The starting design is a 92-residue helical minibinder directed against a bacterial BrnT family toxin.

Target sequence: MGETVIHGRFEWDKEKEMLNMKKHGISFEEILPMFDDPLFWEREDFIHSSLDEIRYIGTAKVNGFAVIVSSYTERERIRIISARASTKEEERFYEQWCKQFYN

Starting binder sequence: GLKEELGAKVEEFVRLAREGRKEEAAKTWEEALETVDKMSGEELIEFVAETAKTDINRQLGYLLARRQPDKKVRKRVRKVVKEAKEAALAAQ

Predicted starting complex, target first:
């Protein structure tokens, strides 16, 4: 019986946000600015995608400090599934992607 | 019009970012987002289709157009970008 939060063009399950905060210390509301970052790196999540629904992974800096990795899907709105700080390896790949993109 | 204004902001953003002028690039990007908020979904789809010739334009156009809350617009933009990328790869 999960409650869906509506936040502009975004949505999420409130219980999943609460679990995400407990596990990762990050709310879904605080990472929304990453979706407007010109260095936002989106790719398909082949492991978690299904025939019915494609899942995406997005990576960007939030608040100029933390590189965030977020999982989401497309429904009526962009549905946030999870958000966490990147690992050091993920941050390294993200930085390499950024350099190649603006040559 | 709004498409021309957006195009000018995107070109300015890319130039500033490549010159390492981060604060000016960020300001220009914010202005581009404000321009997008004034545009219709169809104008945004046209913008992306008209500018999706390079990797950077496909990326930036997609990010700008997906601010549109209408899922049909977002879906069409993803398709335009994907097809443009596939066409560019096939031409190599």
């Amino acid at each position: 019986m999960g409650e869906t939060v509506i936040h502009g063009r975004f949505e999420w399950d409130k219980e999943k946000e609460m679990l995400n905060m407990k596990k990762h210390g990050i709310s879904f509301e605080e990472i929304l600015p990453m979706f407007d970052d010109p260095l936002f790196w989106e790719r398909e999540d082949f492991i978690h995608s299904s025939l019915d629904e494609i899942r995406y992974i997005g990576t960007a800096k939030v608040n100029g400090f933390a590189v965030i990795v977020s999982s989401y899907t497309e429904r009526e709105r962009i549905r946030i599934i999870s958000a966490r700080a990147s690992t050091k390896e993920e941050e390294r790949f993200y930085e390499q992607w950024c350099k190649q993109f603006y040559n | 019009g709004l498409k021309e204004e957006l195009g000018a902001k995107v070109e300015e953003f890319v130039r500033l970012a490549r010159e390492g002028r981060k604060e000016e690039a960020a300001k220009t990007w914010e202005e581009a987002l404000e321009t997008v908020d004034k545009m219709s979904g169809e104008e945004l789809i046209e913008f992306v289709a008209e500018t999706a010739k390079t990797d950077i334009n496909r990326q930036l156009g997609y990010l700008l157009a997906r601010r549109q809350p209408d899922k049909k617009v977002r879906k069409r933009v993803r398709k335009v970008v994907k097809e443009a990328k596939e066409a560019a790869l096939a031409a190599q």

All structures and binding effects described here are computed rather than measured, and may be mistaken.

The binder sits mainly on its fourth and fifth helices. From helix 4, Ile56, Gln59, Leu60 and Leu63 cover a hydrophobic surface formed by target Pro38, Phe40, Trp97 and Phe101, while binder Tyr62 and Arg66 meet target Glu42. From helix 5, Arg74 and Arg78 both pair with target Glu74. Binder Phe13 and Trp29, in helices 1 and 2, rest against target Pro38.

## Mutant 1

Combining W29F, R67H and R78V greatly weakens predicted binding, so the starting design remains the reference, the best design so far. Binder Trp29 and Arg67 originally bond with target Asp36, and binder Arg78 forms salt bridges with target Glu42 and Glu74. The replacements remove a hydrogen-bond donor at position 29 and two positive charges, but without a reliable pose their effects cannot be traced.

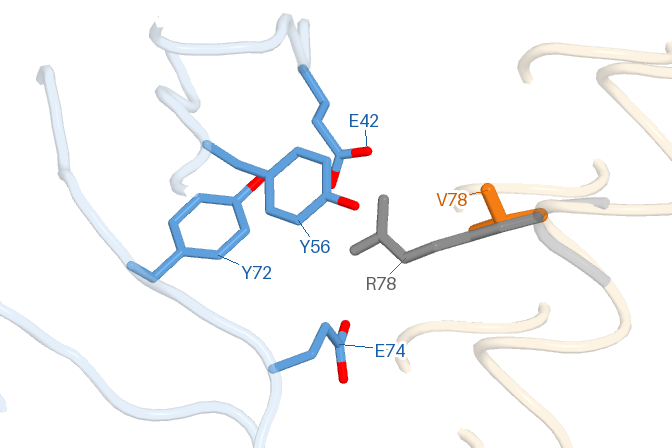
R78V laid onto the reference pose near target Glu42, Tyr56 and Glu74, with the old side chain gray, the new one orange and target residues blue. Throughout, dashed lines are the polar contacts of just the one model drawn; some don't hold up in repeat predictions, and the text doesn't count them.

## Mutant 2

In this model, W29M, Q59W and R67D appear to leave the binder far worse at binding the target. No dependable pose emerges. Tryptophan may be too bulky where binder Gln59 fits against target Trp97 and Phe101. Target Asp36 would also lose its hydrogen bond from binder Trp29 and face a like charge at binder position 67.

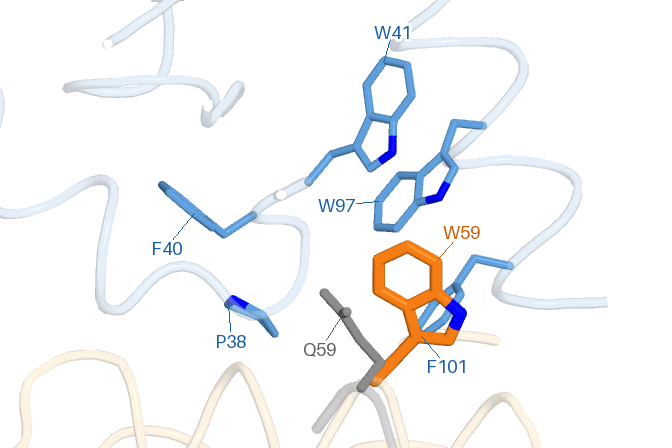
Q59W laid onto the reference pose among target Phe40, Trp97 and Phe101.

## Mutant 3

For R66F, P69W and R74V, the predicted verdict is strongly destabilizing for binding, with no settled placement. Binder Pro69, in a loop, only grazes the target, whereas Arg66 and Arg74 pair with target Glu42 and Glu74, respectively. Losing these salt bridges is a plausible cause.

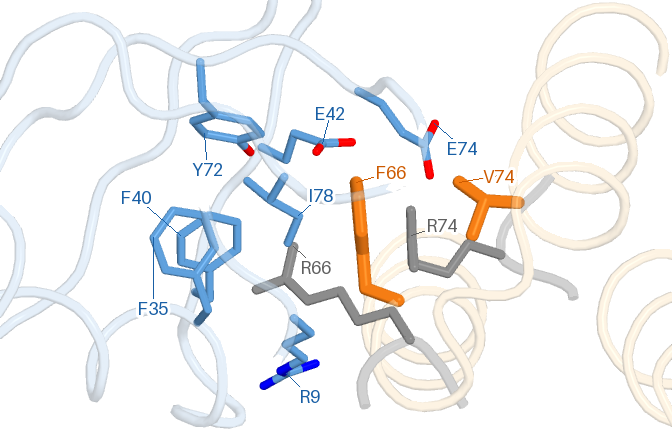
R66F and R74V beside target Phe35, Phe40, Glu42 and Glu74.

## Mutant 4

When it comes to D55P, predicted binding gets better, and this mutant becomes the reference. Neither side chain contacts the target steadily, although binder Leu60 now reaches target Phe101. Proline restricts the backbone and may adjust the seating of helix 4, an indirect effect at most.

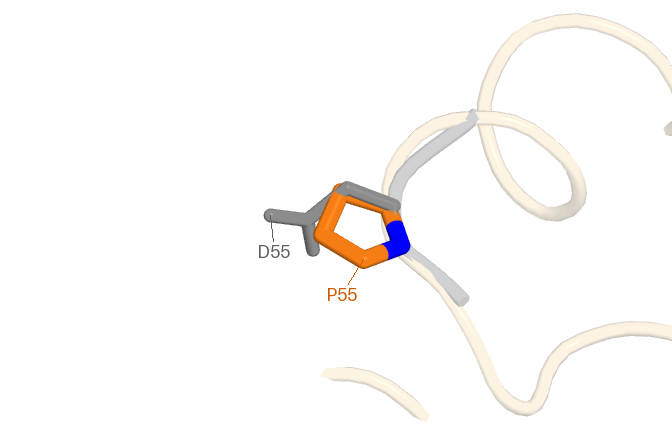
D55P, with no target residue close enough to be drawn.

## Mutant 5

Together, K22E and L63W improve predicted binding, and both are carried forward. Binder position 22 makes no steady contact before or after. Binder Leu63 lies against target Pro38 and Phe40, whereas tryptophan covers target Asp36 and Pro38 and hydrogen-bonds to the Asp37 backbone. Helix 1 also gains contact with target Phe101 and Tyr102, while binder Trp29 and Gln59 lose hydrogen bonds. The indole may suit this partly polar loop, though its contribution is not isolated.

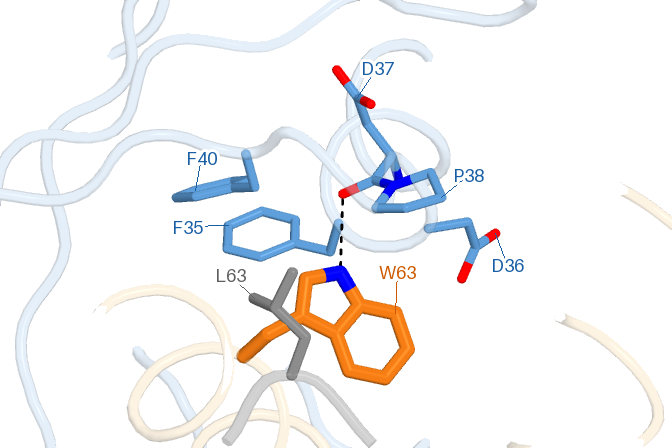
L63W against target Asp36, Asp37, Pro38 and Phe40.

## Mutant 6

As modelled, A17E, Y62E and R67L leave the binder much less able to bind, and its position is uncertain. Glutamate replaces binder Ala17 beside target Tyr102, and binder Tyr62 beside target Glu42. Burying one charge and forcing another against an acid could outweigh any relief from removing binder Arg67 near target Arg9.

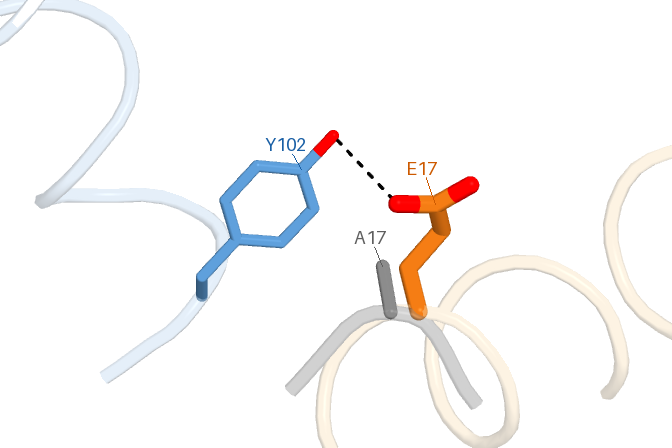
A17E beside target Tyr102.

## Mutant 7

A17M alone has essentially no effect on predicted binding, and the reference stands. Methionine touches target Tyr102 as alanine does, so its extra length apparently adds little in this background.

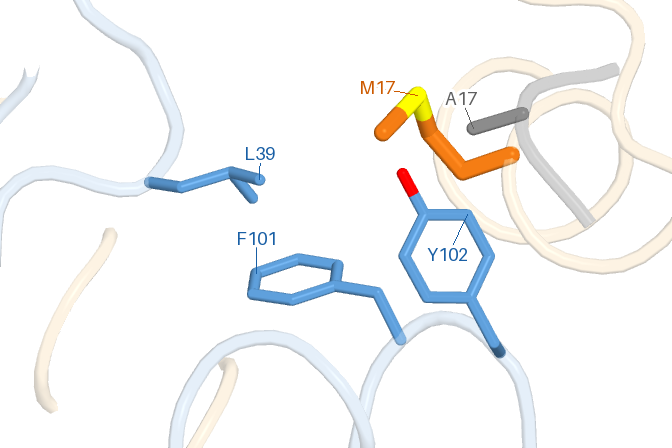
A17M near target Leu39, Phe101 and Tyr102.

## Mutant 8

For V14L, A17M and P55D, the computed verdict is stabilizing for binding, and all three enter the reference. Binder Leu14 keeps valine's contact with target Phe101, while binder Met17 now spans target Leu39, Phe101 and Tyr102. Binder Arg18 gains a backbone hydrogen bond with target Phe101, and binder Glu22 bonds to target Tyr102. The restored Asp55 merely brushes the target. Since A17M alone is neutral, the gain may reflect joint hydrophobic packing by positions 14 and 17, although the reversion could contribute.

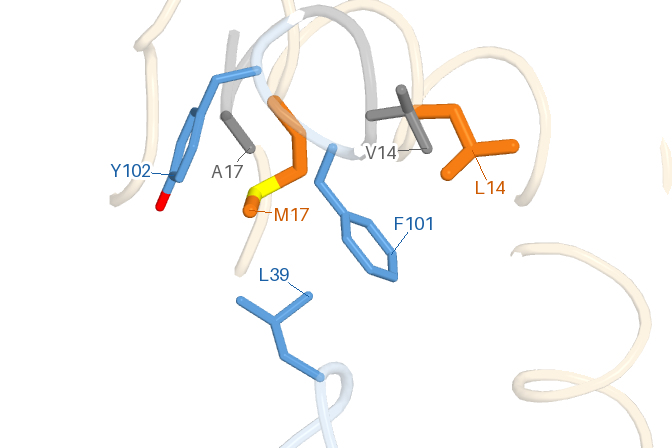
V14L and A17M facing target Leu39, Phe101 and Tyr102.

## Mutant 9

With R66W and K71Y, predicted binding gets much worse. Binder Trp66 preserves arginine's packing against target Phe35, Phe40, Tyr72 and Ile78, but loses the salt bridge to target Glu42 and a hydrogen bond with target Arg9. Binder Tyr71 keeps lysine's contact with target Arg75 and adds Glu76. The lost polar interactions seem the likelier cause.

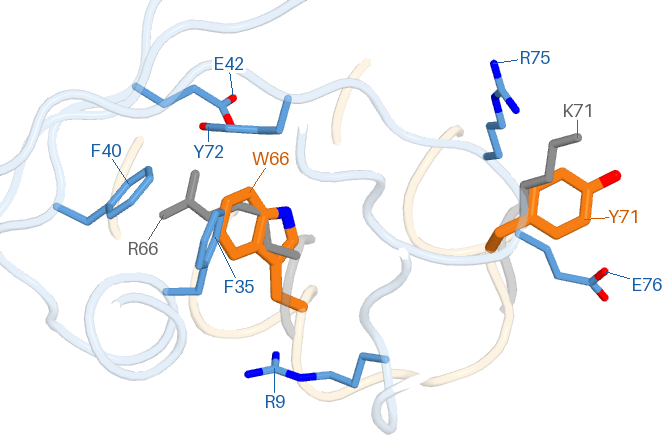
R66W and K71Y near target Phe35, Phe40, Glu42 and Arg75.

## Mutant 10

E22Y, R78M and K82A together sharply weaken predicted binding and yield no trustworthy pose. In the reference, binder Arg78 pairs with target Glu42 and Glu74, and binder Lys82 with target Glu44. Neutral replacements cannot complement this acidic patch, which probably matters more than altering binder Glu22 beside target Tyr102.

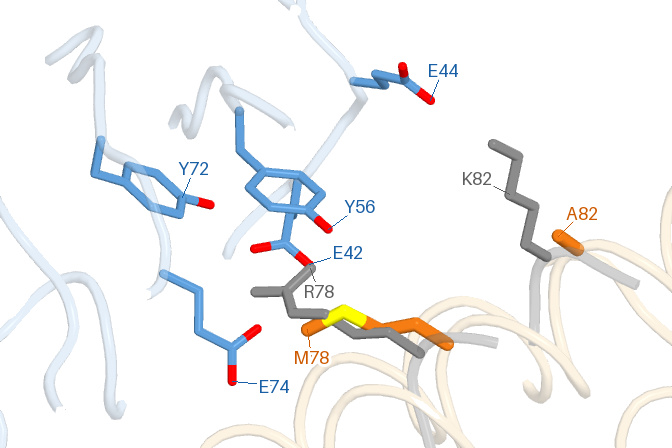
R78M and K82A opposite target Glu42, Glu44 and Glu74.

## Mutant 11

In this model, R78F appears to leave the binder far worse at binding. Phenylalanine still touches target Glu74, but forfeits both salt bridges and the contact with target Tyr56. Binder Arg66 also leaves target Phe35 and Phe40 and picks up Glu74. This single mutation isolates position 78 and suggests that a nonpolar ring cannot replace its charge.

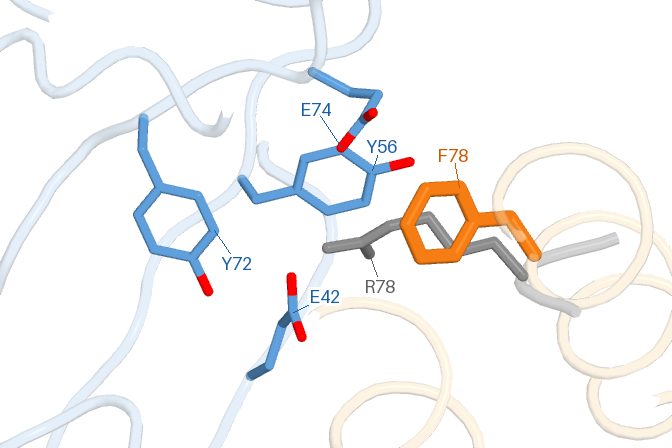
R78F among target Glu42, Tyr56, Tyr72 and Glu74.

## Mutant 12

The combination D55W, K71H and R74H is predicted to be strongly destabilizing for binding, with no reliable complex. Binder Arg74 normally pairs with target Glu74 and bonds to the backbone of target Arg75 and Glu76. Histidine, shorter and mostly neutral, is unlikely to do both. Replacing binder Lys71 against target Arg75, or enlarging the peripheral binder Asp55, may add to the loss.

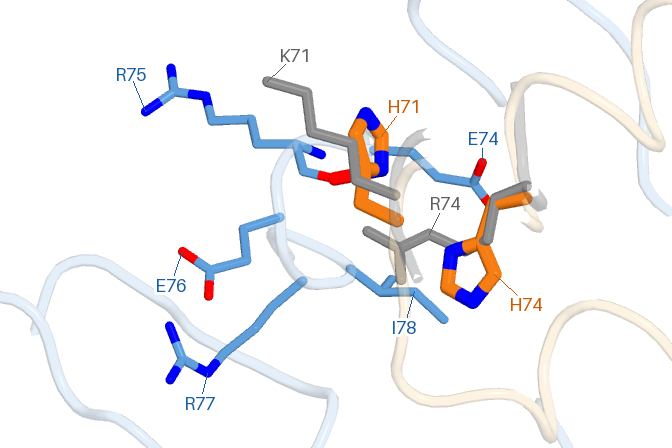
R74H and K71H along target Glu74, Arg75, Glu76 and Arg77.

## Mutant 13

When it comes to L14K and L60Y, predicted binding gets worse. Binder Lys14 still touches target Phe101, and binder Tyr60 reaches that ring where leucine only skimmed target Pro38. However, binder Met17 loses target Leu39 and Phe101, and binder Arg18 loses its bond to Phe101. Added charge or crowding may disturb this hydrophobic cluster.

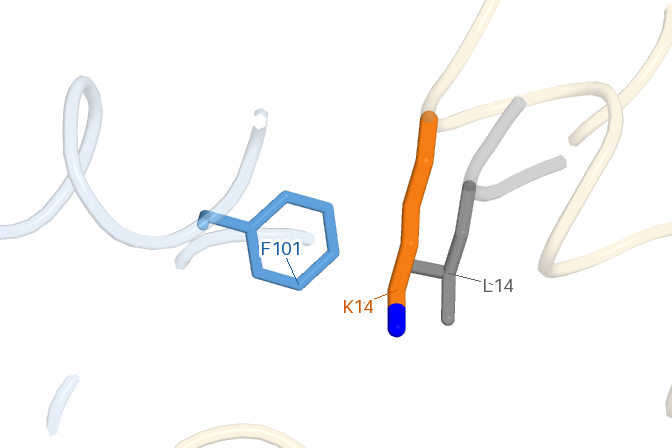
L14K beside target Phe101.

## Mutant 14

Pairing E22L with R78Y greatly weakens predicted binding. Binder Leu22 gives up the hydrogen bond to target Tyr102 and scarcely reaches it. Binder Tyr78 touches target Tyr56 and hydrogen-bonds to target Glu42, but forms neither salt bridge. As with R78F, the missing charge is the probable cause.

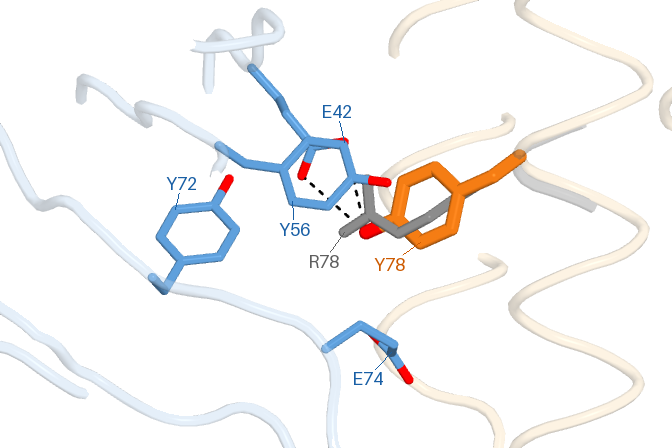
R78Y among target Glu42, Tyr56, Tyr72 and Glu74.

## Mutant 15

As modelled, F13V, W63L and R66K leave the binder about as good at binding as the reference, which is retained. Binder Val13 loses target Pro38, while binder Leu63 trades tryptophan's contacts with target Asp36 and Asp37 for Phe35 and Phe40. Binder Lys66 keeps arginine's packing and pairs with both target Glu42 and Glu74. Lysine appears adequate here, though gains and losses may cancel.

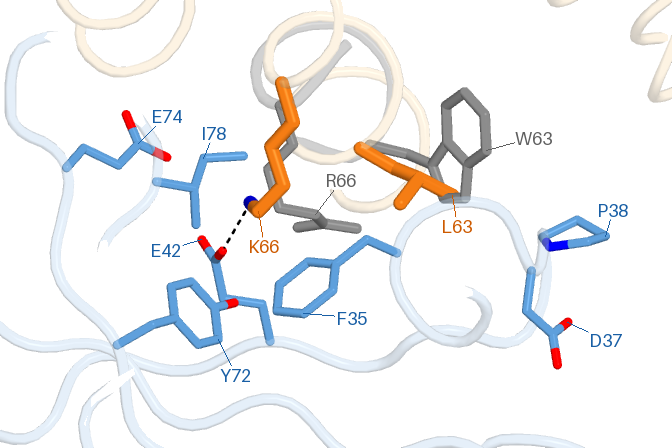
R66K and W63L near target Phe35, Pro38, Glu42 and Glu74.

## Mutant 16

For E22Y and Y62H, the computed verdict is roughly neutral for binding, and neither is kept. Binder Tyr22 rests on target Tyr102 without glutamate's hydrogen bond, and binder His62 retains little of tyrosine's contact with target Glu42. Neither original interaction seems essential.

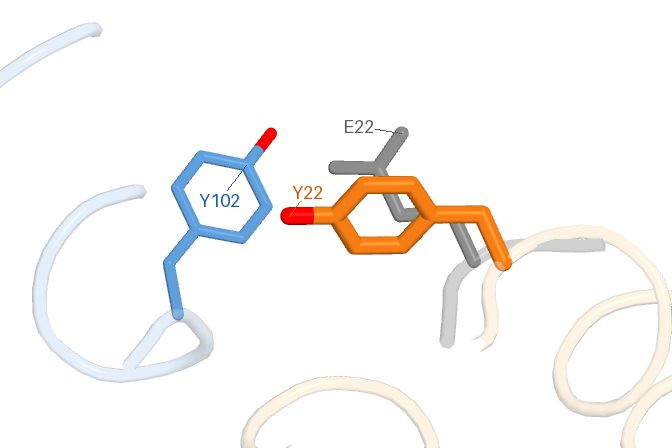
E22Y beside target Tyr102.

## Mutant 17

With E22F, predicted binding stays about where it was, and the reference is unchanged. Phenylalanine lies against target Tyr102 but cannot hydrogen-bond to it, suggesting that this bond is dispensable or that ring packing compensates.

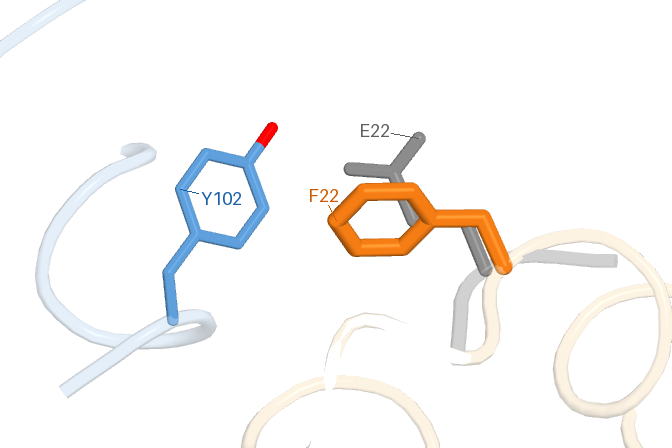
E22F beside target Tyr102.

## The final design

The best design overall is mutant 8, which is predicted to bind far better than the start. It carries V14L, A17M, K22E and L63W, with position 55 returned to aspartate.

Final binder sequence: GLKEELGAKVEEFLRLMREGREEEAAKTWEEALETVDKMSGEELIEFVAETAKTDINRQLGYWLARRQPDKKVRKRVRKVVKEAKEAALAAQ

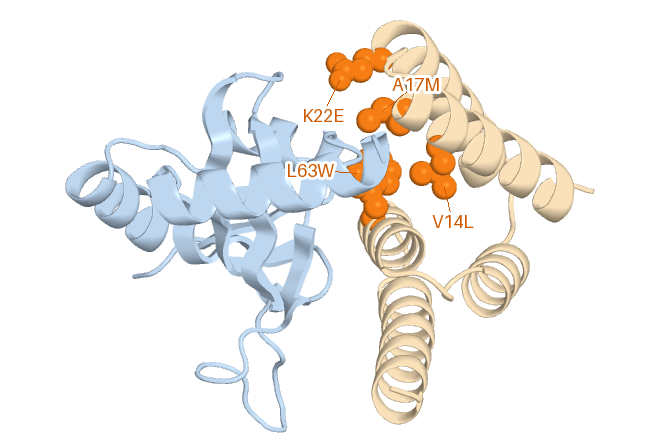
The final complex, with the target pale blue, the binder pale orange and side chains that differ from the start as orange spheres.

The predictions favor long, positively charged side chains opposite target Glu42 and Glu74. The evidence is clearest for binder Arg78. Support for Arg74, and for arginine or lysine at binder position 66, comes from combined mutations. Binder Lys82 extends this pairing to target Glu44.

They also favor hydrophobic cover for target Leu39, Trp97, Phe101 and Tyr102, supplied by binder Leu14, Met17 and Ile56, with Gln59 alongside. Target Pro38 is met by binder Trp29 and by tryptophan, or possibly leucine, at position 63. Binder position 22 accepts glutamate or an aromatic ring. The changes to avoid are neutral replacements at binder positions 66, 74 and 78 and, less certainly, new charges at positions 14 and 17 or acidic residues facing target Asp36 and Glu42.